# Refining a minibinder against a VOC family protein

The target is a VOC family protein from Neobacillus cucumis.

Target sequence: MAVKKMDHVGIFVHDLQASLSFYQEIVGMELKNQFTIADGAITLAFLGFNGSDETELELVHGGDPDLPSEGKVNHVAFLVDDIEEEFGRLKQLEVNFLSEAVDTLPNGYRNFFVQGPDREKVEFFQR

Starting binder sequence: GLSPEERRARRIERLLRFIEARAREILGDDEPRVEAVLAVAREQFEAAADGEILLFAEYYALFRERLRARGVDLSEEQARELARLIQQLAIYLN

A model of the two together, with the target as the first chain:
Amino acid sequence: MAVKKMDHVGIFVHDLQASLSFYQEIVGMELKNQFTIADGAITLAFLGFNGSDETELELVHGGDPDLPSEGKVNHVAFLVDDIEEEFGRLKQLEVNFLSEAVDTLPNGYRNFFVQGPDREKVEFFQR
Amino acid sequence: GLSPEERRARRIERLLRFIEARAREILGDDEPRVEAVLAVAREQFEAAADGEILLFAEYYALFRERLRARGVDLSEEQARELARLIQQLAIYLN
């Protein structure tokens, strides 16, 4: 299965509540999903609009309290229909993997990361 | 409140507590091996927070090398699983 679309962009944020307020109240986005990984050490929050197929913004927060930092892109993600098939396809190519295997997140999302030519983090993602 | 350095240190300690729990599940309560894994995990989390992340194959090789330097060796299966867990969290740190 080929890549379907750009699914989301993940940005690193230092103050989750301030960012949630900004994107919901100023930009007008809706919080679509929020969960933690590593027993609460990292929070992932997905924001979007009322289109079911719209690209989302993911806020990546590394706990509380946070360090002051600039909100920088952590990764860009592309939606796939069959992540095991895509992983297998890419393993047969000269692709630089950051992940060892397909991972399943606590909420059931599945992903793996590769590194682009400029060391960017590129996620292949299945909802 | 905490300084920026203290906040970073607390974040990494939270990650290390998660890794410790996984290491004990995989290795048992083998203190020298668990302690070595945590030391190597800390190095990776510090590097990743500074924006230095390796490809998995390179990280895995470094992980094993750093464990051996501490007098510890793991089975291929144990080392791969732990390196995988550490790397997957490190990806989100910068």
């Amino acid at each position: 299965m080929a890549v379907k679309k750009m699914d989301h962009v993940g940005i690193f944020v230092h103050d989750l509540q301030a960012s949630l307020s900004f994107y919901q109240e100023i930009v007008g986005m809706e919080l679509k999903n929020q969960f933690t990984i590593a027993d609460g050490a990292i929070t992932l929050a997905f924001l979007g609009f009322n289109g079911s197929d719209e690209t989302e913004l993911e806020l990546v927060h590394g706990g509380d309290p946070d360090l002051p930092s600039e909100g920088k892109v952590n990764h860009v993600a592309f939606l796939v229909d069959d992540i095991e098939e895509e992983f297998g396809r890419l393993k047969q190519l000269e692709v630089n993997f950051l992940s060892e295997a397909v991972d399943t997140l606590p909420n059931g999302y599945r992903n793996f990361f590769v590194q682009g030519p400029d060391r960017e983090k590129v996620e292949f993602f299945q909802r | 409140g905490l300084s920026p350095e203290e906040r970073r240190a607390r974040r990494i300690e939270r990650l290390l507590r998660f890794i410790e729990a996984r290491a004990r599940e995989i290795l048992g309560d083998d203190e020298p091996r668990v302690e070595a894994v945590l030391a190597v995990a800390r190095e990776q989390f510090e590097a990743a927070a500074d924006g230095e992340i390796l490809l998995f194959a390179e990280y895995y090789a470094l992980f094993r090398e750093r464990l051996r330097a501490r007098g510890v060796d793991l089975s291929e299966e144990q080392a791969r699983e732990l390196a995988r867990l550490i790397q997957q969290l490190a990806i989100y740190l910068n």

Every structure and binding effect described here is computed, and none has been measured.

## 1. L15->V/I91->M

Binder L15 rests against target A41 and I42, while binder I91 contacts target L98 and F113 and hydrogen-bonds through its backbone to target N74 and K121. How does L15->V/I91->M compare with the starting design, the first reference?

It is predicted to bind worse and is dropped. The modelled placement is too uncertain to show new contacts, or whether the shorter valine or the more flexible methionine is responsible.

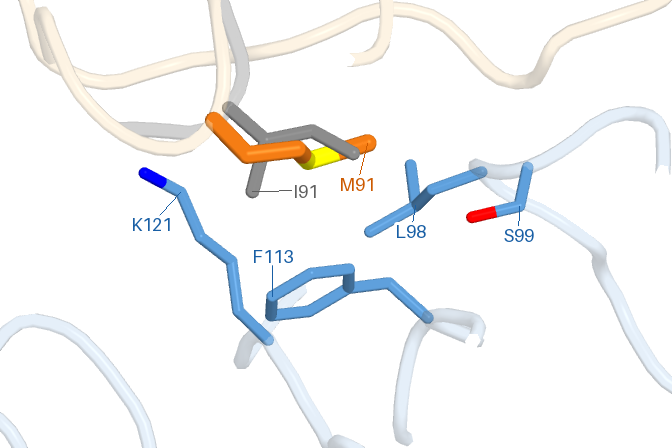
Binder I91->M, with the old side chain gray, the new one orange and target L98, S99, F113 and K121 blue. Each close-up shows one of several predicted models, with close polar atoms joined by dashes; the text goes by what most predictions agree on, which may be fewer bonds.

## 2. F56->V/L93->M

F56, in binder helix 3, lies against target S99 and E100 and shares a backbone hydrogen bond with target F97. Binder loop residue L93 grazes target F12. What follows from F56->V/L93->M?

The predicted effect is strongly negative, and the reference stands. No reliable bound arrangement emerges. Valine may cover too little of the surface beneath the ring, though its effect is not isolated.

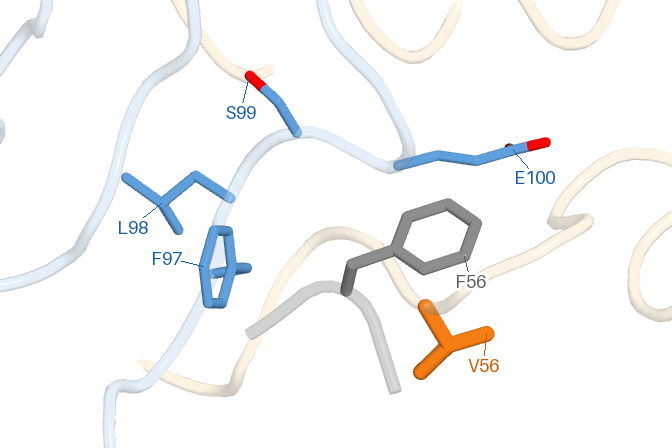
Binder F56->V beside target F97, L98, S99 and E100.

## 3. F56->H/Q87->Y

Binder Q87, in helix 4, hydrogen-bonds to the backbone of target L98, next to the target's S99 and E100, which binder F56 covers. How does F56->H/Q87->Y rank?

It ranks lower and is set aside. H56 only skims target F97, L98 and E100, while Y87 touches and hydrogen-bonds to target S99. The binder shifts, gaining salt bridges from helix 1 but losing its L15 contacts with target A41 and I42. Together, the changes probably disturb the fit along this target loop.

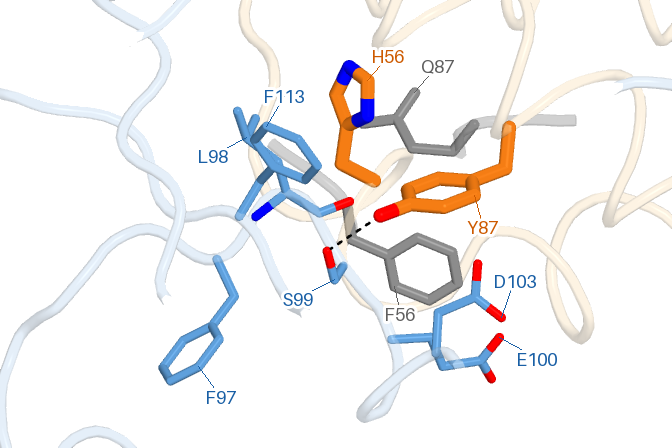
Binder F56->H/Q87->Y with target F97 through E100, D103 and F113.

## 4. P4->K/L93->R

Binder P4, in helix 1, has no lasting target contact, and binder L93 only brushes target F12. What does the added charge of P4->K/L93->R do?

It is predicted to destabilize the complex, so neither change is kept. K4 forms a salt bridge with target D66, and R93 meets target G63 and bonds to the backbone of G62 and D64. Binder N94 loses its hydrogen bond to target K72, suggesting a cost to the fit of the binder's tail.

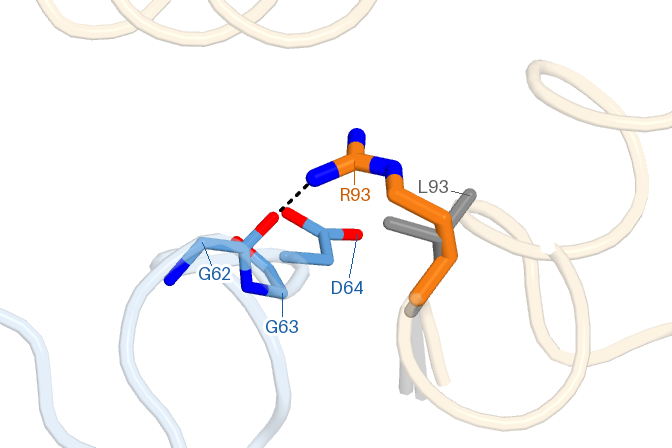
Binder L93->R near target G62, G63 and D64.

## 5. Q87->R/Q88->L

In binder helix 4, Q87 bonds to the backbone of target L98, and Q88 leans on target D103. How does Q87->R/Q88->L fare?

The pair is predicted to be harmful and is discarded. R87 keeps the bond, and L88 additionally reaches target L105. However, binder I91 leaves target L98, and binder N94 gives up its bonds to target K72 and N74 while gaining one to K121. The losses may outweigh the gains.

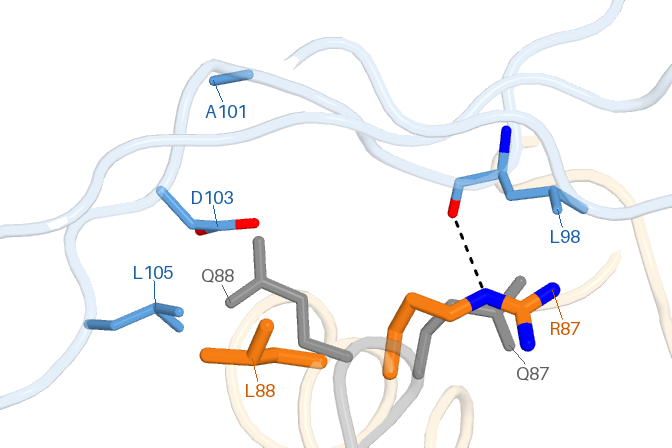
Binder Q87->R/Q88->L with target L98, A101, D103 and L105.

## 6. L2->Q/R11->W

Binder loop residue L2 makes no steady contact, while R11 in helix 1 touches target G62 and bonds to its backbone. What is the effect of L2->Q/R11->W?

Predicted binding is about the same, and the reference is retained. Q2 remains unengaged, and W11 spreads over target F12, G62 and G63. The broad ring plausibly makes up for the lost hydrogen bond.

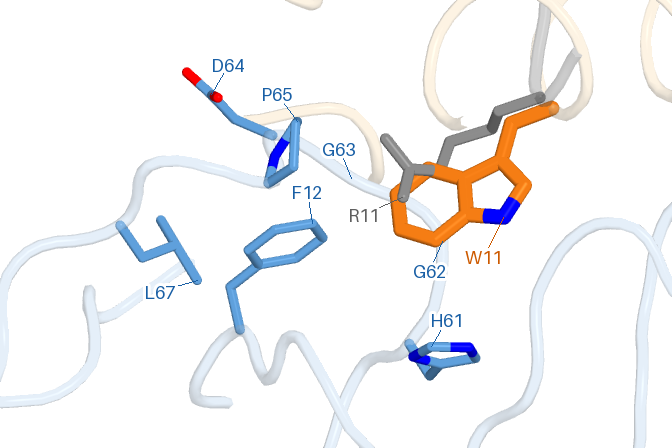
Binder R11->W beside target F12, H61 through P65, and L67.

## 7. P4->Y/Q87->Y

Binder P4 has no regular partner, whereas binder Q87 bonds to the backbone of target L98. What happens when both become tyrosine?

This variant is predicted to bind far worse and is dropped. Its position on the target is unresolved, so contacts cannot explain the result. Y87 also appears in variant 3, which casts suspicion on a bulky ring here without proving it responsible.

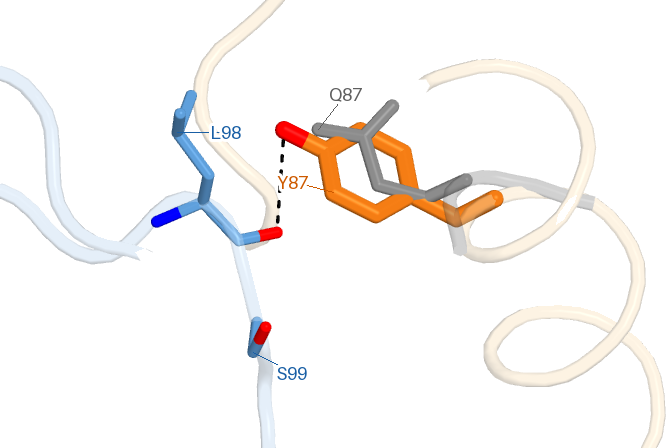
Binder Q87->Y next to target L98 and S99.

## 8. R10->W/F18->L

In binder helix 1, R10 lacks a steady contact, and F18 sits against target A38 and D39. Where does R10->W/F18->L rank?

It ranks lower, leaving the reference in place. W10 finds no partner, and L18 retains only target A38. Binder L15 also loses target A41 and I42, and binder L89 loses target I37. The larger phenylalanine may help seat this hydrophobic cluster, although W10 could contribute to the loss.

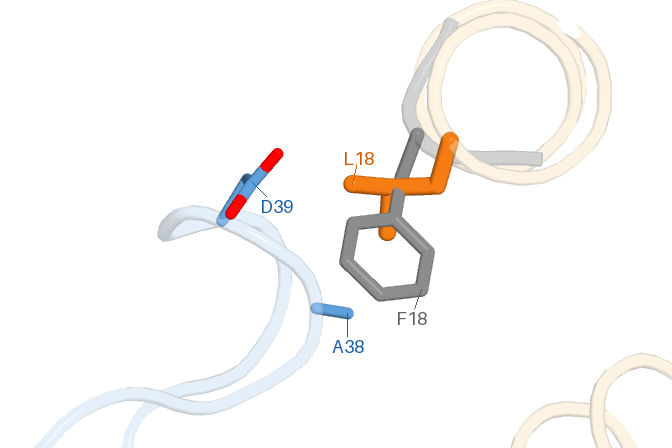
Binder F18->L beside target A38 and D39.

## 9. L55->W/F56->W

Binder loop residue L55 touches target N96 and Q115, and neighbouring F56 covers target S99 and E100. What comes of enlarging both to tryptophan?

The predicted effect is negative, and neither is adopted. W55 touches target N96 and hydrogen-bonds to Q115, while W56 preserves the phenylalanine's contacts. Farther away, binder R84 loses target E100, and binder N94 trades its bond to target K72 for contact with L67. The added bulk may nudge helix 4 and the tail.

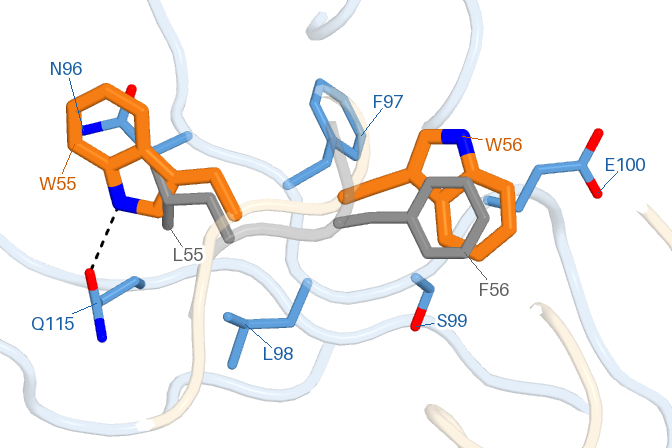
Binder L55->W/F56->W with target N96 through E100 and Q115.

## 10. R8->Q/I53->W

Binder R8, in helix 1, has no stable contact. Binder loop residue I53 lies against target L98, with a backbone hydrogen bond to target R119. How does R8->Q/I53->W compare?

It is predicted to bind worse and is not kept. Q8 grazes target L67, while W53 rests on target K121 and gives up the isoleucine's contacts. Tryptophan may be too large for the space beside target L98.

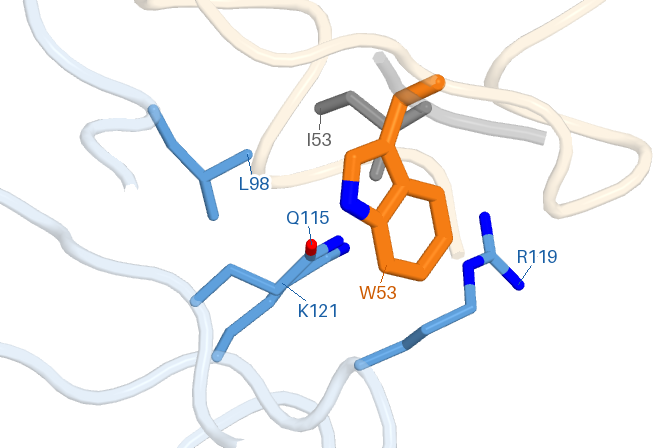
Binder I53->W among target L98, Q115, R119 and K121.

## 11. R11->H/I91->H

Binder R11 bonds to the backbone of target G62, and binder I91, in helix 4, nestles against target L98 and F113. What does histidine at both positions do?

It is predicted to destabilize the complex greatly, so the reference stays. No dependable placement is found. Since position 11 tolerates tryptophan in variant 6, the likelier cause is a polar ring at position 91 facing hydrophobic partners.

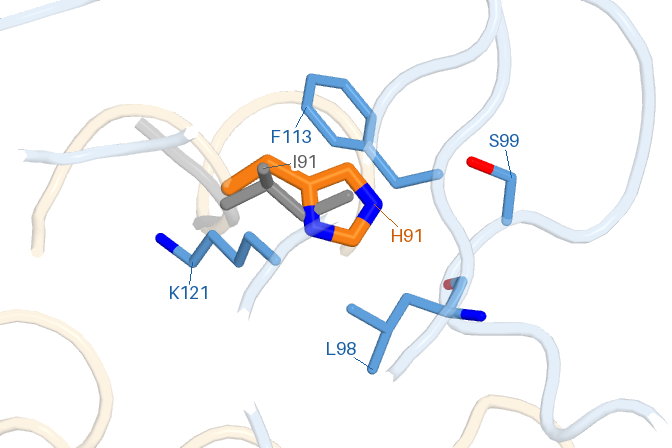
Binder I91->H with target L98, S99, F113 and K121.

## 12. I53->V/L55->P

In the binder's loop, I53 contacts target L98 and R119, and L55 contacts target N96 and Q115. How does the more compact I53->V/L55->P fare?

The pair is predicted to be harmless but no improvement, and it is not carried forward. The V53 backbone bonds to target Q115, and P55 still touches target N96. This loop seems to accept smaller side chains more readily than tryptophan.

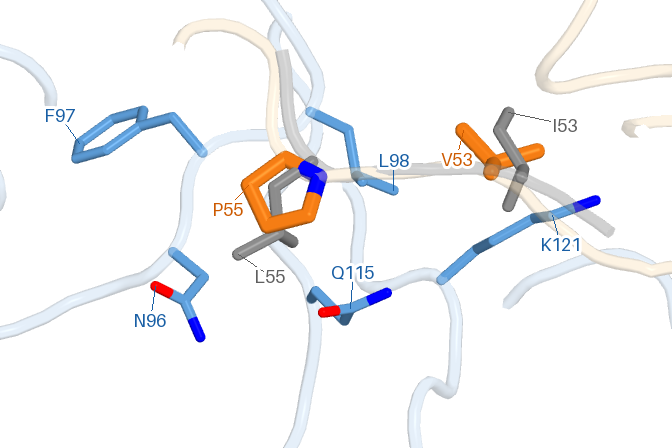
Binder I53->V/L55->P near target N96, F97, L98, Q115 and K121.

## 13. Q87->K/L93->F

Binder Q87 hydrogen-bonds to target L98, and binder L93 lightly touches target F12. What results from Q87->K/L93->F?

The variant ranks lower and is set aside. K87 loses the hydrogen bond, while F93 meets target G63 and bonds through its backbone to target K121. Despite gains elsewhere, binder Y92 parts from target F113, and binder N94 from target N74. The lost bond at position 87 and a disturbed tail could both contribute.

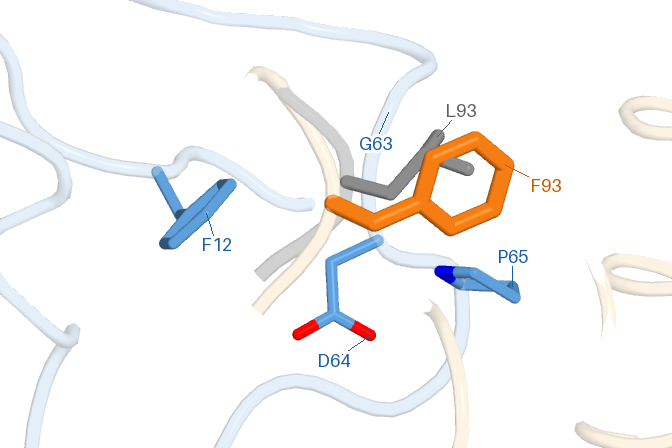
Binder L93->F beside target F12, G63, D64 and P65.

## 14. L15->I/I91->V

Binder L15 contacts target A41 and I42, and the side chain of binder I91 spans target L98 and F113. What is predicted for L15->I/I91->V?

Binding is predicted to be worse, and the reference holds. I15 keeps only target A41. V91 keeps target F113 and K121 but loses L98 and N74, and binder N94 loses its bonds to target K72 and N74. Valine may be too short to bridge the hydrophobic patch, though I15 could share responsibility.

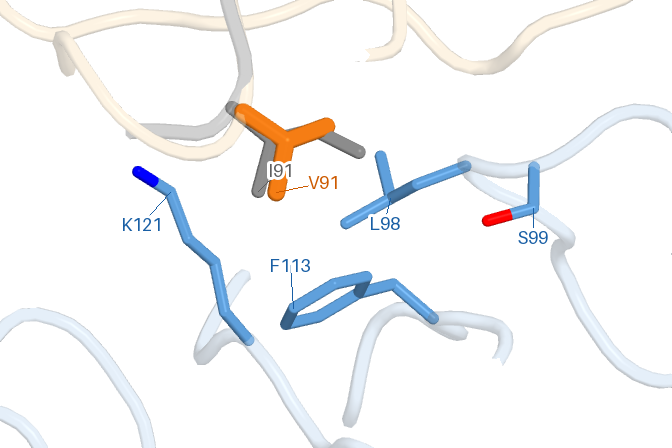
Binder I91->V with target L98, S99, F113 and K121.

## 15. R8->Q/L89->I

Binder R8 has no steady partner, and binder L89, in helix 4, lies against target I37 and A38. How does R8->Q/L89->I compare?

It is predicted to bind better and becomes the reference. Q8 stays unengaged, while I89 contacts target A38 and A41. In helix 1, R7 reaches target P68, and R10 gains target L67 and a salt bridge to target D64. Binder L15 loses its packing, and R11 no longer rests on target G62. Isoleucine's branching near the backbone may reseat the binder, but neither change is tested alone.

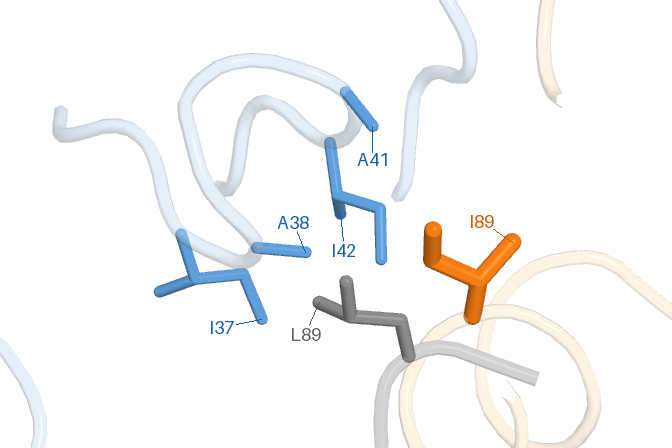
Binder L89->I among target I37, A38, A41 and I42.

## 16. R7->T/E52->K

In the new reference, binder R7 lies along target L67 and P68, and binder loop residue E52 just reaches target R119. What does R7->T/E52->K do?

The predicted effect is strongly positive, and both changes join the reference. T7 and K52 keep the same partners, so their own contacts do not explain the gain. Elsewhere, binder R11 bonds to the backbone of target P68, binder I53 meets target L98, and binder L85 meets target D39, while binder Y92 and L93 lose some contacts. The smaller threonine might let helix 1 settle more favorably.

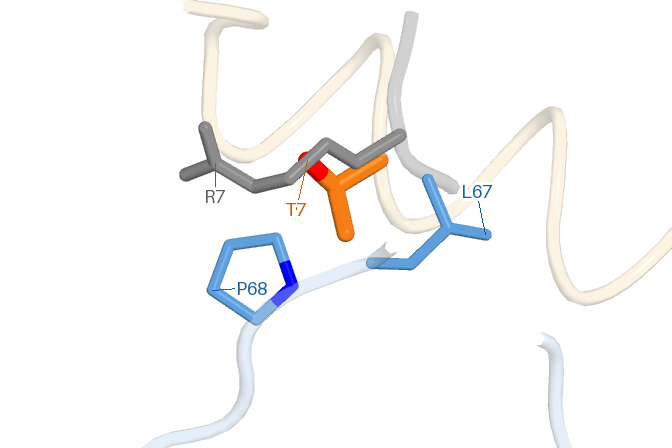
Binder R7->T beside target L67 and P68.

## 17. F56->L/L85->D

Binder F56 still covers target S99 and E100, and binder L85, in helix 4, rests on target A38 and D39. Where does F56->L/L85->D rank?

It ranks far lower and is dropped. Without a trustworthy placement, the cause is uncertain. Aspartate may be repelled by target D39, and leucine may fail to replace the flat phenyl ring.

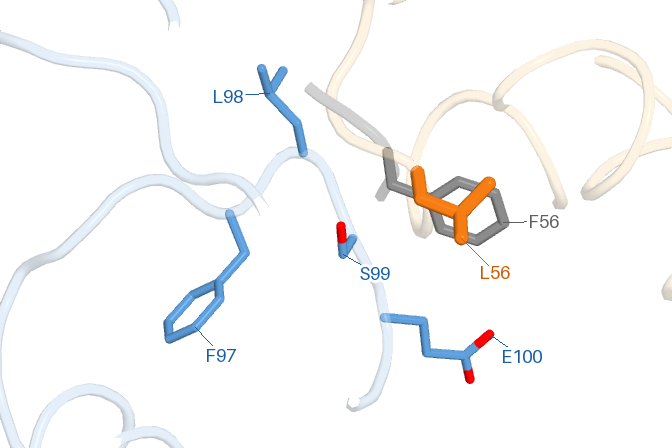
Binder F56->L with target F97, L98, S99 and E100.

## The resulting design

Variant 16 is the best overall. It carries R7->T/R8->Q/E52->K/L89->I, has a confidently modelled interface and is predicted to bind far better than the start.

Final binder sequence: GLSPEETQARRIERLLRFIEARAREILGDDEPRVEAVLAVAREQFEAAADGKILLFAEYYALFRERLRARGVDLSEEQARELARLIQQIAIYLN

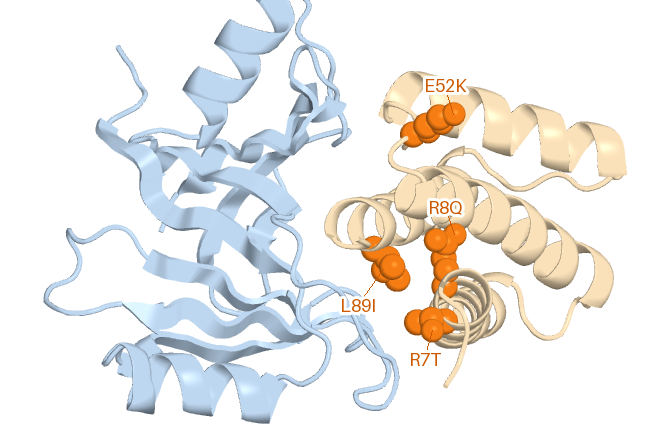
The whole final complex, with the target pale blue, the binder pale orange and side chains that differ from the start as orange spheres.

## What this target wants from a binder

The predictions favor a hydrophobic face on binder helix 4: isoleucine at 89 against target A38 and A41, isoleucine at 91 across target L98 and F113, and Y92 among target I37, I42, L44, V60, H75 and F113.

They also favor keeping binder F56 and Q87, which hydrogen-bond to the target backbone at F97 and L98. Around this core, binder R80 and R84 pair with target E100, and binder R22 with target D39. Binder F18 and L85 supply nonpolar contact near target D39, while binder T7 meets target L67 and P68.

Every variant that replaces binder F56, Q87, I91 or L93 ranks lower, as do those with tryptophan at 53 or 55 or aspartate at 85. Because changes come in pairs, these are cautions rather than verdicts on single residues. Overall, the predictions favor compact changes that preserve this core over bulky ones that add contacts at its expense.